# Designing a minibinder against an Acuticoccus ferredoxin subunit

The target is the ferredoxin subunit of a non-heme iron oxygenase from Acuticoccus: MSGTEETTNWVVAASISDIDALEEGMALSVELGGTAIALCPFEGEVYAINDVCSHGAALLSEGYLDGCFIECPLHQGLFDVRDGSPQSAPVTAPVASYRVKVEDGKVLVALPS

The starting binder has 67 residues: SMDFARMSREEQERAIEELERMAREAGSKEGLRAAPRARAYVKEPDEPDAEEVYRRFERVFERLAAQ

Computed backbone of the complex, before any changes:
Amino acid sequence: MSGTEETTNWVVAASISDIDALEEGMALSVELGGTAIALCPFEGEVYAINDVCSHGAALLSEGYLDGCFIECPLHQGLFDVRDGSPQSAPVTAPVASYRVKVEDGKVLVALPS
Amino acid sequence: SMDFARMSREEQERAIEELERMAREAGSKEGLRAAPRARAYVKEPDEPDAEEVYRRFERVFERLAAQ
């Protein structure tokens, strides 16, 4: 059921003003239906990935966002925020990524139902 | 010079916040990376690379404080 535009579970995650208020190198942590999500701005877009590092114990939103790469602050593994893919050791597994749209000044994230 | 590892937890948190402030004023990516790393390792004291992270923090802190 989830995964098509008509049946997709779009959840309001933040206002675009919350994103605009972020300082350089920051992501925004939100909790949606019990899932921690990092909202990551890059080149005028907003990307959403699971906030829990696949290596464990740390939140990606607490690390440094350099362009499209977010660095887990523990062990410095890098993830591409556009698709959640691991970019450097020690991380080898991706984190979940989520579709995002902006409507009426709100950032909406597609969650599985 | 700073000895970050021997500071109290409260002193460490203040130093991290000060590095963040200095790094944002200077536009220092080095500082913006070093501060959250130090914060994470303070929470995980048994990590084997913590000493290296702290020494990096100290070098960046001293460099920015000298400006």

The site on the target combines acidic residues (Glu23, Glu24, Glu62, Asp66, Glu71) with packing surfaces at Tyr64, Pro73 and Leu74, followed by the polar His75 and Gln76. All structures and changes in binding here are computed, and none has been checked by experiment.

Every replacement is made in the binder, and each trial is compared with the best design so far, called the reference.

## Helix 1 and the loop after helix 2

Trial 1 puts tyrosine in place of Arg24, which forms a salt bridge with target Glu23 and a hydrogen bond to the backbone of target Glu24. Predicted binding is much weaker, and the binder has no reliable placement. Losing the positive charge beside an acidic loop is a likely cause.

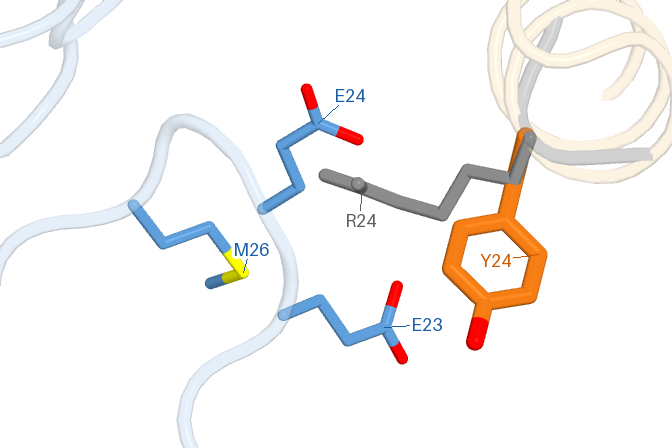
Tyrosine (orange) in place of Arg24 (gray), overlaid on the reference pose, with target Glu23, Glu24 and Met26 (blue). In every panel, a dashed line is a polar contact in that particular model; the text follows the consensus of the predictions, so the two can differ.

Trial 2 tries aspartate in place of Glu47, which lies against target His75 and hydrogen-bonds to it. Predicted binding is stronger, and this becomes the reference. Asp47 keeps the hydrogen bond, while binder Pro36 gains contact with target Gly63. The shorter acid may hold the same bond with less flexibility.

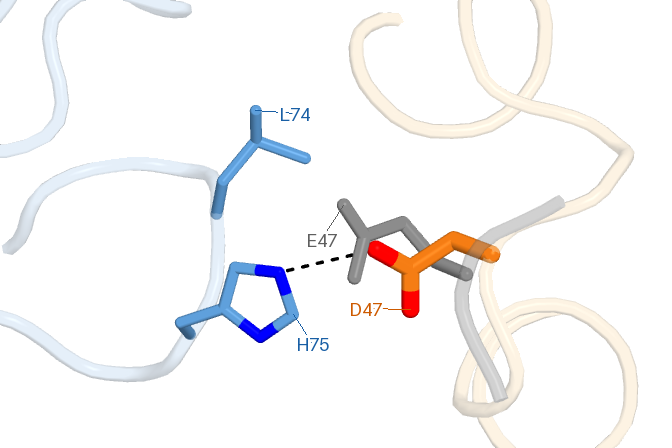
Aspartate in place of Glu47, with target Leu74 and His75.

Trial 3 combines tyrosine in place of Arg24, methionine in place of Leu32 and asparagine in place of Asp47. The old residues touch target Glu23 and Glu24, Glu24 and Tyr64, and His75, respectively. The variant is far inferior by the score, and its pose is uncertain. Tyr24 could explain this alone, so the other replacements cannot be judged.

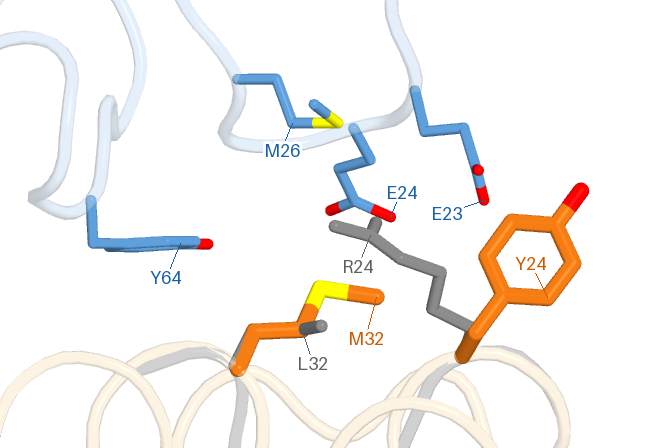
Tyrosine and methionine in place of Arg24 and Leu32, overlaid on the reference pose, with target Glu23, Glu24, Met26 and Tyr64.

## Helix 2 and its flanks

Trial 4 puts asparagine in place of Pro36, which touches target Gly63, and tryptophan in place of Arg37, which rests on target Pro73 and Gln76. The pair is superior by the score and is carried forward. Trp37 lies against target Glu71, Pro73 and Gln76 and hydrogen-bonds to Glu71, whereas Asn36 only grazes the surface. The broad indole may suit this patch, and removing proline may steady the helix, but the trial cannot separate these effects.

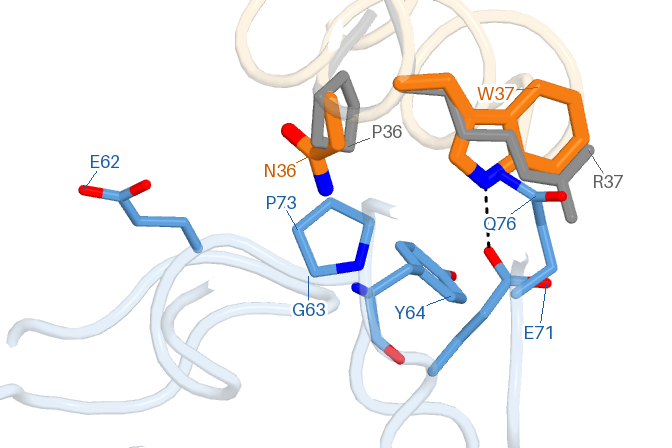
Asparagine and tryptophan in place of Pro36 and Arg37, with target Gly63, Glu71, Pro73 and Gln76.

Trial 5 has asparagine in place of Glu44, which touches target Leu74, plus glutamate in place of Arg59 and tyrosine in place of Phe61, both helix 3 positions without lasting target contact. Predicted binding is stronger, and all three join the reference. Asn44 still touches target Leu74 and the other two form no steady contact, so the contacts leave the gain unexplained.

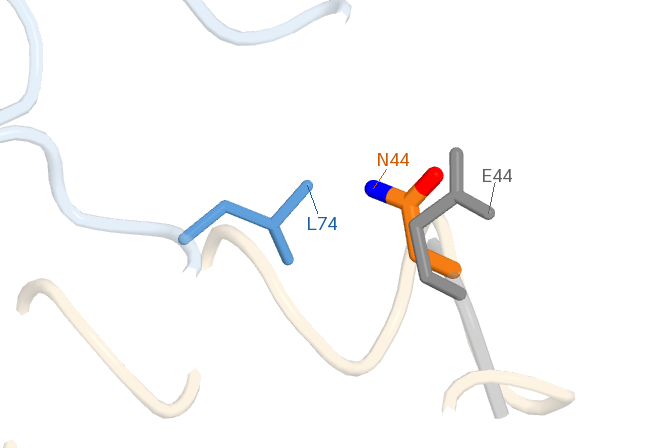
Asparagine in place of Glu44, with target Leu74.

Trial 6 pairs tyrosine in place of Arg24, which contacts target Glu23, Glu24 and Met26, with arginine in place of Asn44, beside target Leu74. Predicted binding is far weaker, with no dependable pose. Tyr24 is again the likely cause, obscuring any effect of Arg44.

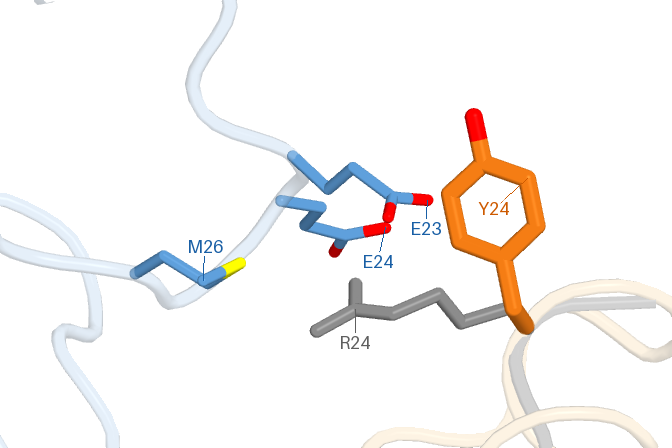
Tyrosine in place of Arg24, overlaid on the reference pose, with target Glu23, Glu24 and Met26.

Trial 7 places phenylalanine in place of Arg33, which leans on target Tyr64 and forms a salt bridge with target Glu71. By the score it is far inferior, and no clear binding geometry emerges. An aromatic ring could offer packing, but presumably cannot make up for the lost charge pair.

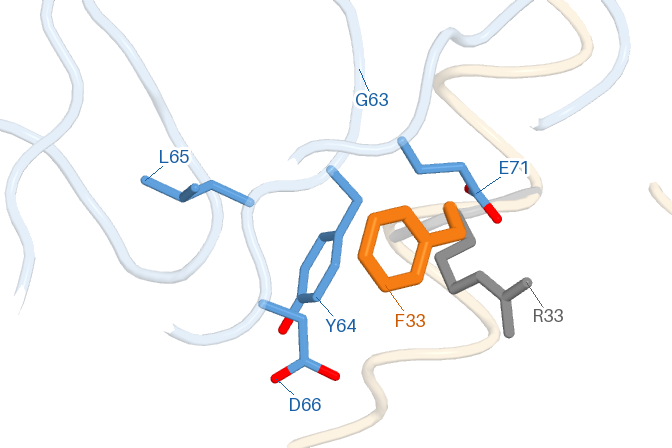
Phenylalanine in place of Arg33, overlaid on the reference pose, with target Tyr64, Asp66 and Glu71.

Trial 8 tests leucine in place of Arg33, at the same contacts with target Tyr64 and Glu71. Predicted binding is much weaker and the pose is unresolved. Two different hydrophobic shapes fare alike, suggesting that arginine's charge and reach matter.

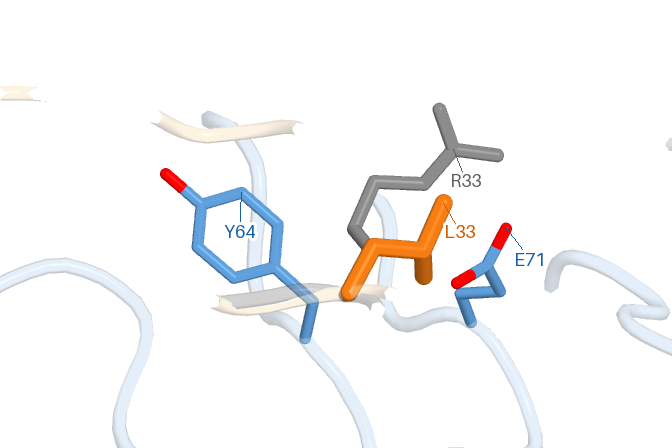
Leucine in place of Arg33, overlaid on the reference pose, with target Tyr64 and Glu71.

Trial 9 puts leucine in place of Asp47, the hydrogen-bond partner of target His75. The result is far inferior by the score, without a trustworthy pose. Leucine has a similar branched shape but no side-chain acceptor, which points to the polar bond as important.

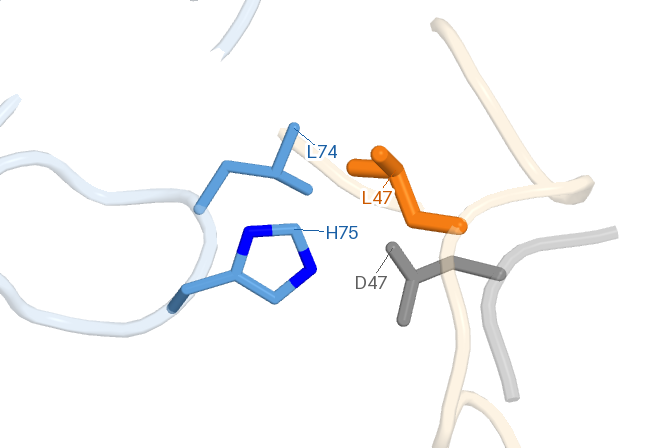
Leucine in place of Asp47, overlaid on the reference pose, with target Leu74 and His75.

## Around target Glu23, Tyr64 and Pro73

Trial 10 brings leucine in place of Arg24, phenylalanine in place of Leu32 and histidine in place of Ala40. The old residues meet the target's Glu23 loop, Tyr64 and Pro73, respectively. Predicted binding is far weaker, and the binder cannot be placed with confidence. Lost charge, crowding by larger side chains, or both could be responsible.

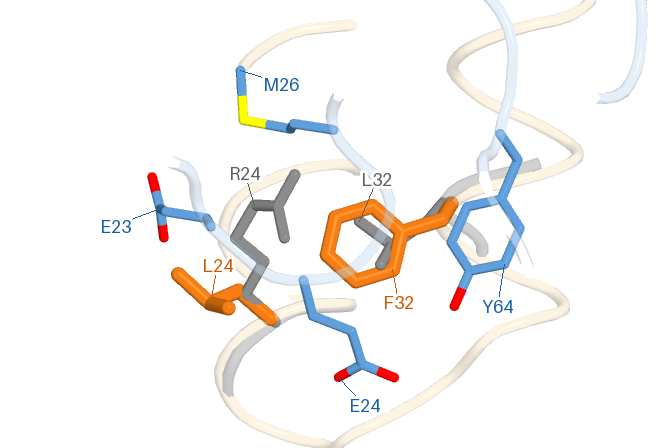
Leucine and phenylalanine in place of Arg24 and Leu32, overlaid on the reference pose, with target Glu23, Glu24, Met26 and Tyr64.

Trial 11 tries glutamine in place of Trp37, which covers target Glu71, Pro73 and Gln76. It is inferior by the score. Gln37 keeps the hydrogen bond to target Glu71 and the contact with Gln76, but loses the packing against Glu71 and Pro73. Binder Asn36 gains a bond to the backbone of target Gly63. The indole's broad surface therefore seems to contribute beyond its hydrogen bond.

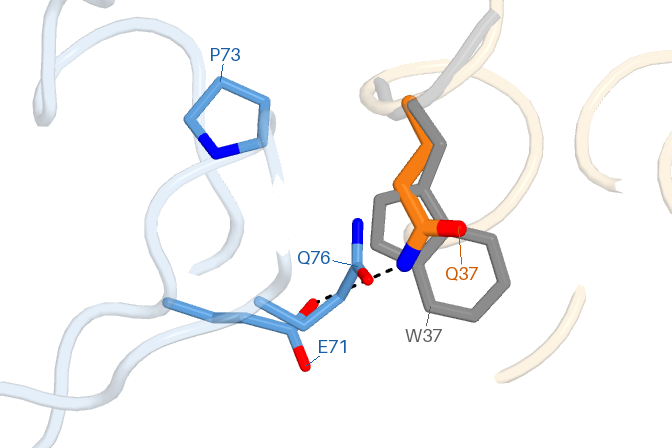
Glutamine in place of Trp37, with target Glu71, Pro73 and Gln76.

Trial 12 uses lysine in place of Arg24, at the target's Glu23 loop, and glycine in place of Ala40, against target Pro73. Predicted binding is much weaker, with an uncertain pose. Lysine keeps the charge but may miss arginine's hydrogen-bond geometry, while glycine removes a methyl group and can loosen a helix. Either could explain the result.

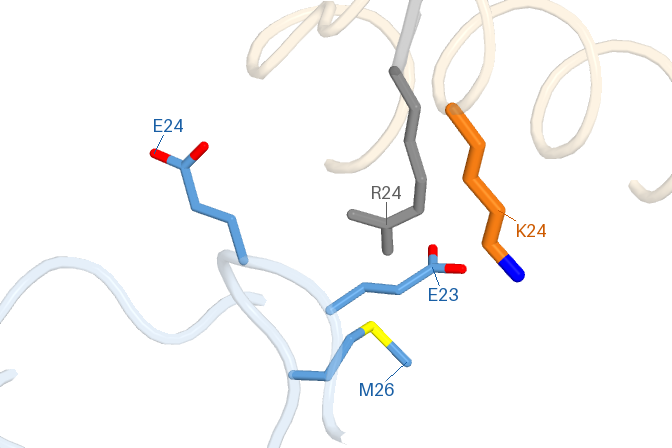
Lysine in place of Arg24, with target Glu23, Glu24 and Met26.

Trial 13 puts phenylalanine in place of Lys29, which lies along target Tyr64 and forms a salt bridge with target Asp66. This variant is far inferior by the score and has no reliable placement. As at binder position 33, a ring appears to be a poor substitute for a positive charge.

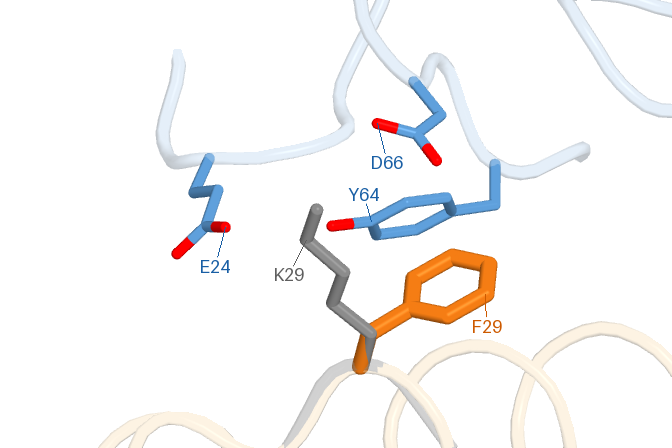
Phenylalanine in place of Lys29, overlaid on the reference pose, with target Glu24, Tyr64 and Asp66.

## The target's Leu74 loop and neighbouring strands

Trial 14 tests histidine in place of Tyr41, which touches target Leu74 and hydrogen-bonds to the backbone of target His75. Predicted binding is stronger, making this the reference. His41 still touches target Leu74 and now bonds to its backbone, while binder Ala40 and Asp47 also gain contact with that leucine. The smaller ring may let this region settle closer.

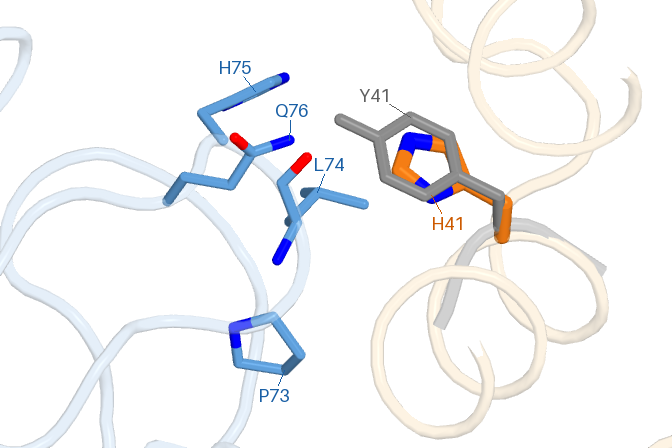
Histidine in place of Tyr41, with target Pro73, Leu74, His75 and Gln76.

Trial 15 combines glutamine in place of Lys29, glycine in place of Arg33 and glutamate in place of Asp47. The two basic residues pair with target Asp66 and Glu71, and the aspartate contacts target Leu74 and His75. Predicted binding is far weaker, with no clear pose. Removing both salt bridges is a plausible cause, although glycine in the helix and the longer acid may contribute.

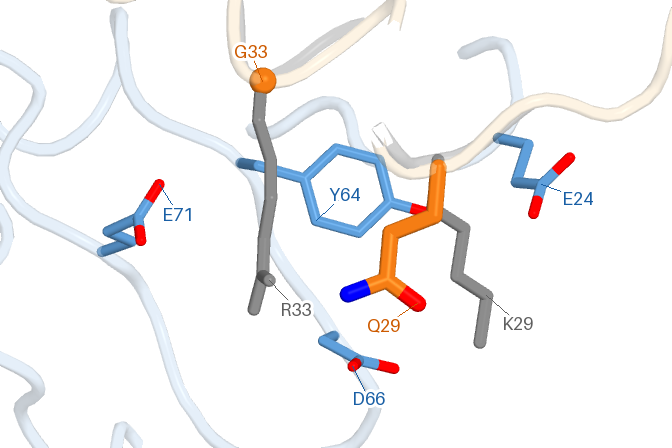
Glutamine and glycine in place of Lys29 and Arg33, overlaid on the reference pose, with target Tyr64, Asp66 and Glu71.

Trial 16 puts histidine in place of Trp37, on target Glu71, Pro73 and Gln76, and leucine in place of Asp47, on target Leu74 and His75. By the score the pair is far inferior. His37 bonds to target Glu71 and touches Gln76 but loses Pro73, and Leu47 merely brushes target Ala58. Binder Arg24 and His41 also lose their bonds to the target backbone. Trials 9 and 11 suggest that both replacements could carry a cost.

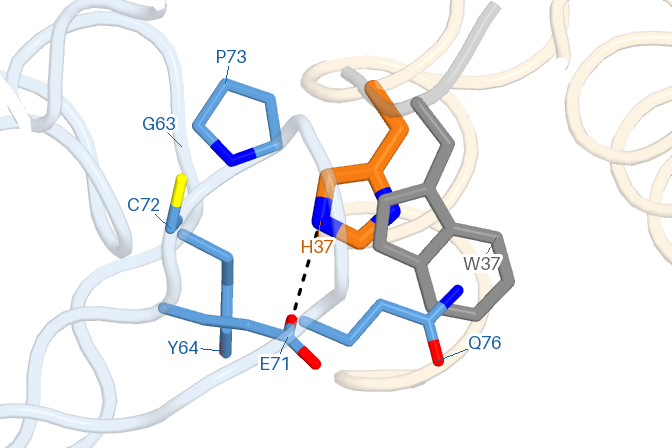
Histidine in place of Trp37, with target Tyr64, Glu71, Pro73 and Gln76.

## The whole interface

The best design comes from trial 14, with predicted binding far stronger than at the start: SMDFARMSREEQERAIEELERMAREAGSKEGLRAANWARAHVKNPDDPDAEEVYRRFEEVYERLAAQ

It carries the replacements Asn36, Trp37, His41, Asn44, Asp47, Glu59 and Tyr61.

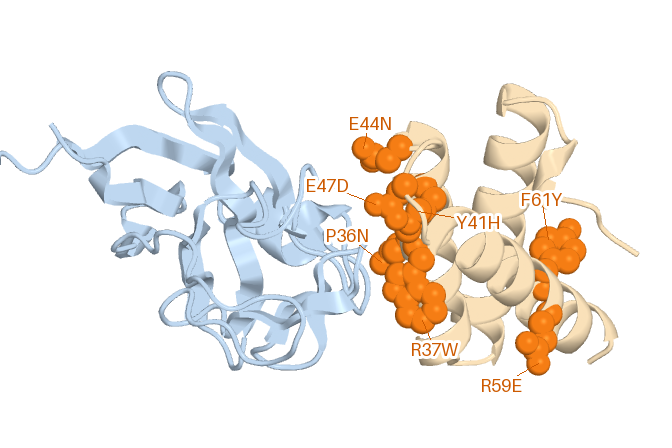
The final complex, with the target pale blue, the binder pale orange and side chains that differ from the start as orange spheres.

The predictions favor long, positive side chains facing the target's acids: binder Arg24 at target Glu23, Lys29 at Asp66 and Arg33 at Glu71. Binder Lys29 and Arg33 also join Leu32 against target Tyr64. Binder Lys43 pairs with target Glu62, though its importance is untested.

Along the target's stretch from Glu71 to Gln76, they favor a broad ring with a hydrogen-bond donor at binder position 37, a compact polar ring at 41 and a short acid at 47. Keeping binder Leu32 and Ala40 is reasonable, but neither is varied alone, and the separate contributions of positions 36, 44, 59 and 61 are likewise unknown.

The predictions argue against trading the charges at binder positions 24, 29, 33 and 47 for hydrophobic or aromatic side chains, and against shrinking Trp37, even when its hydrogen bond survives.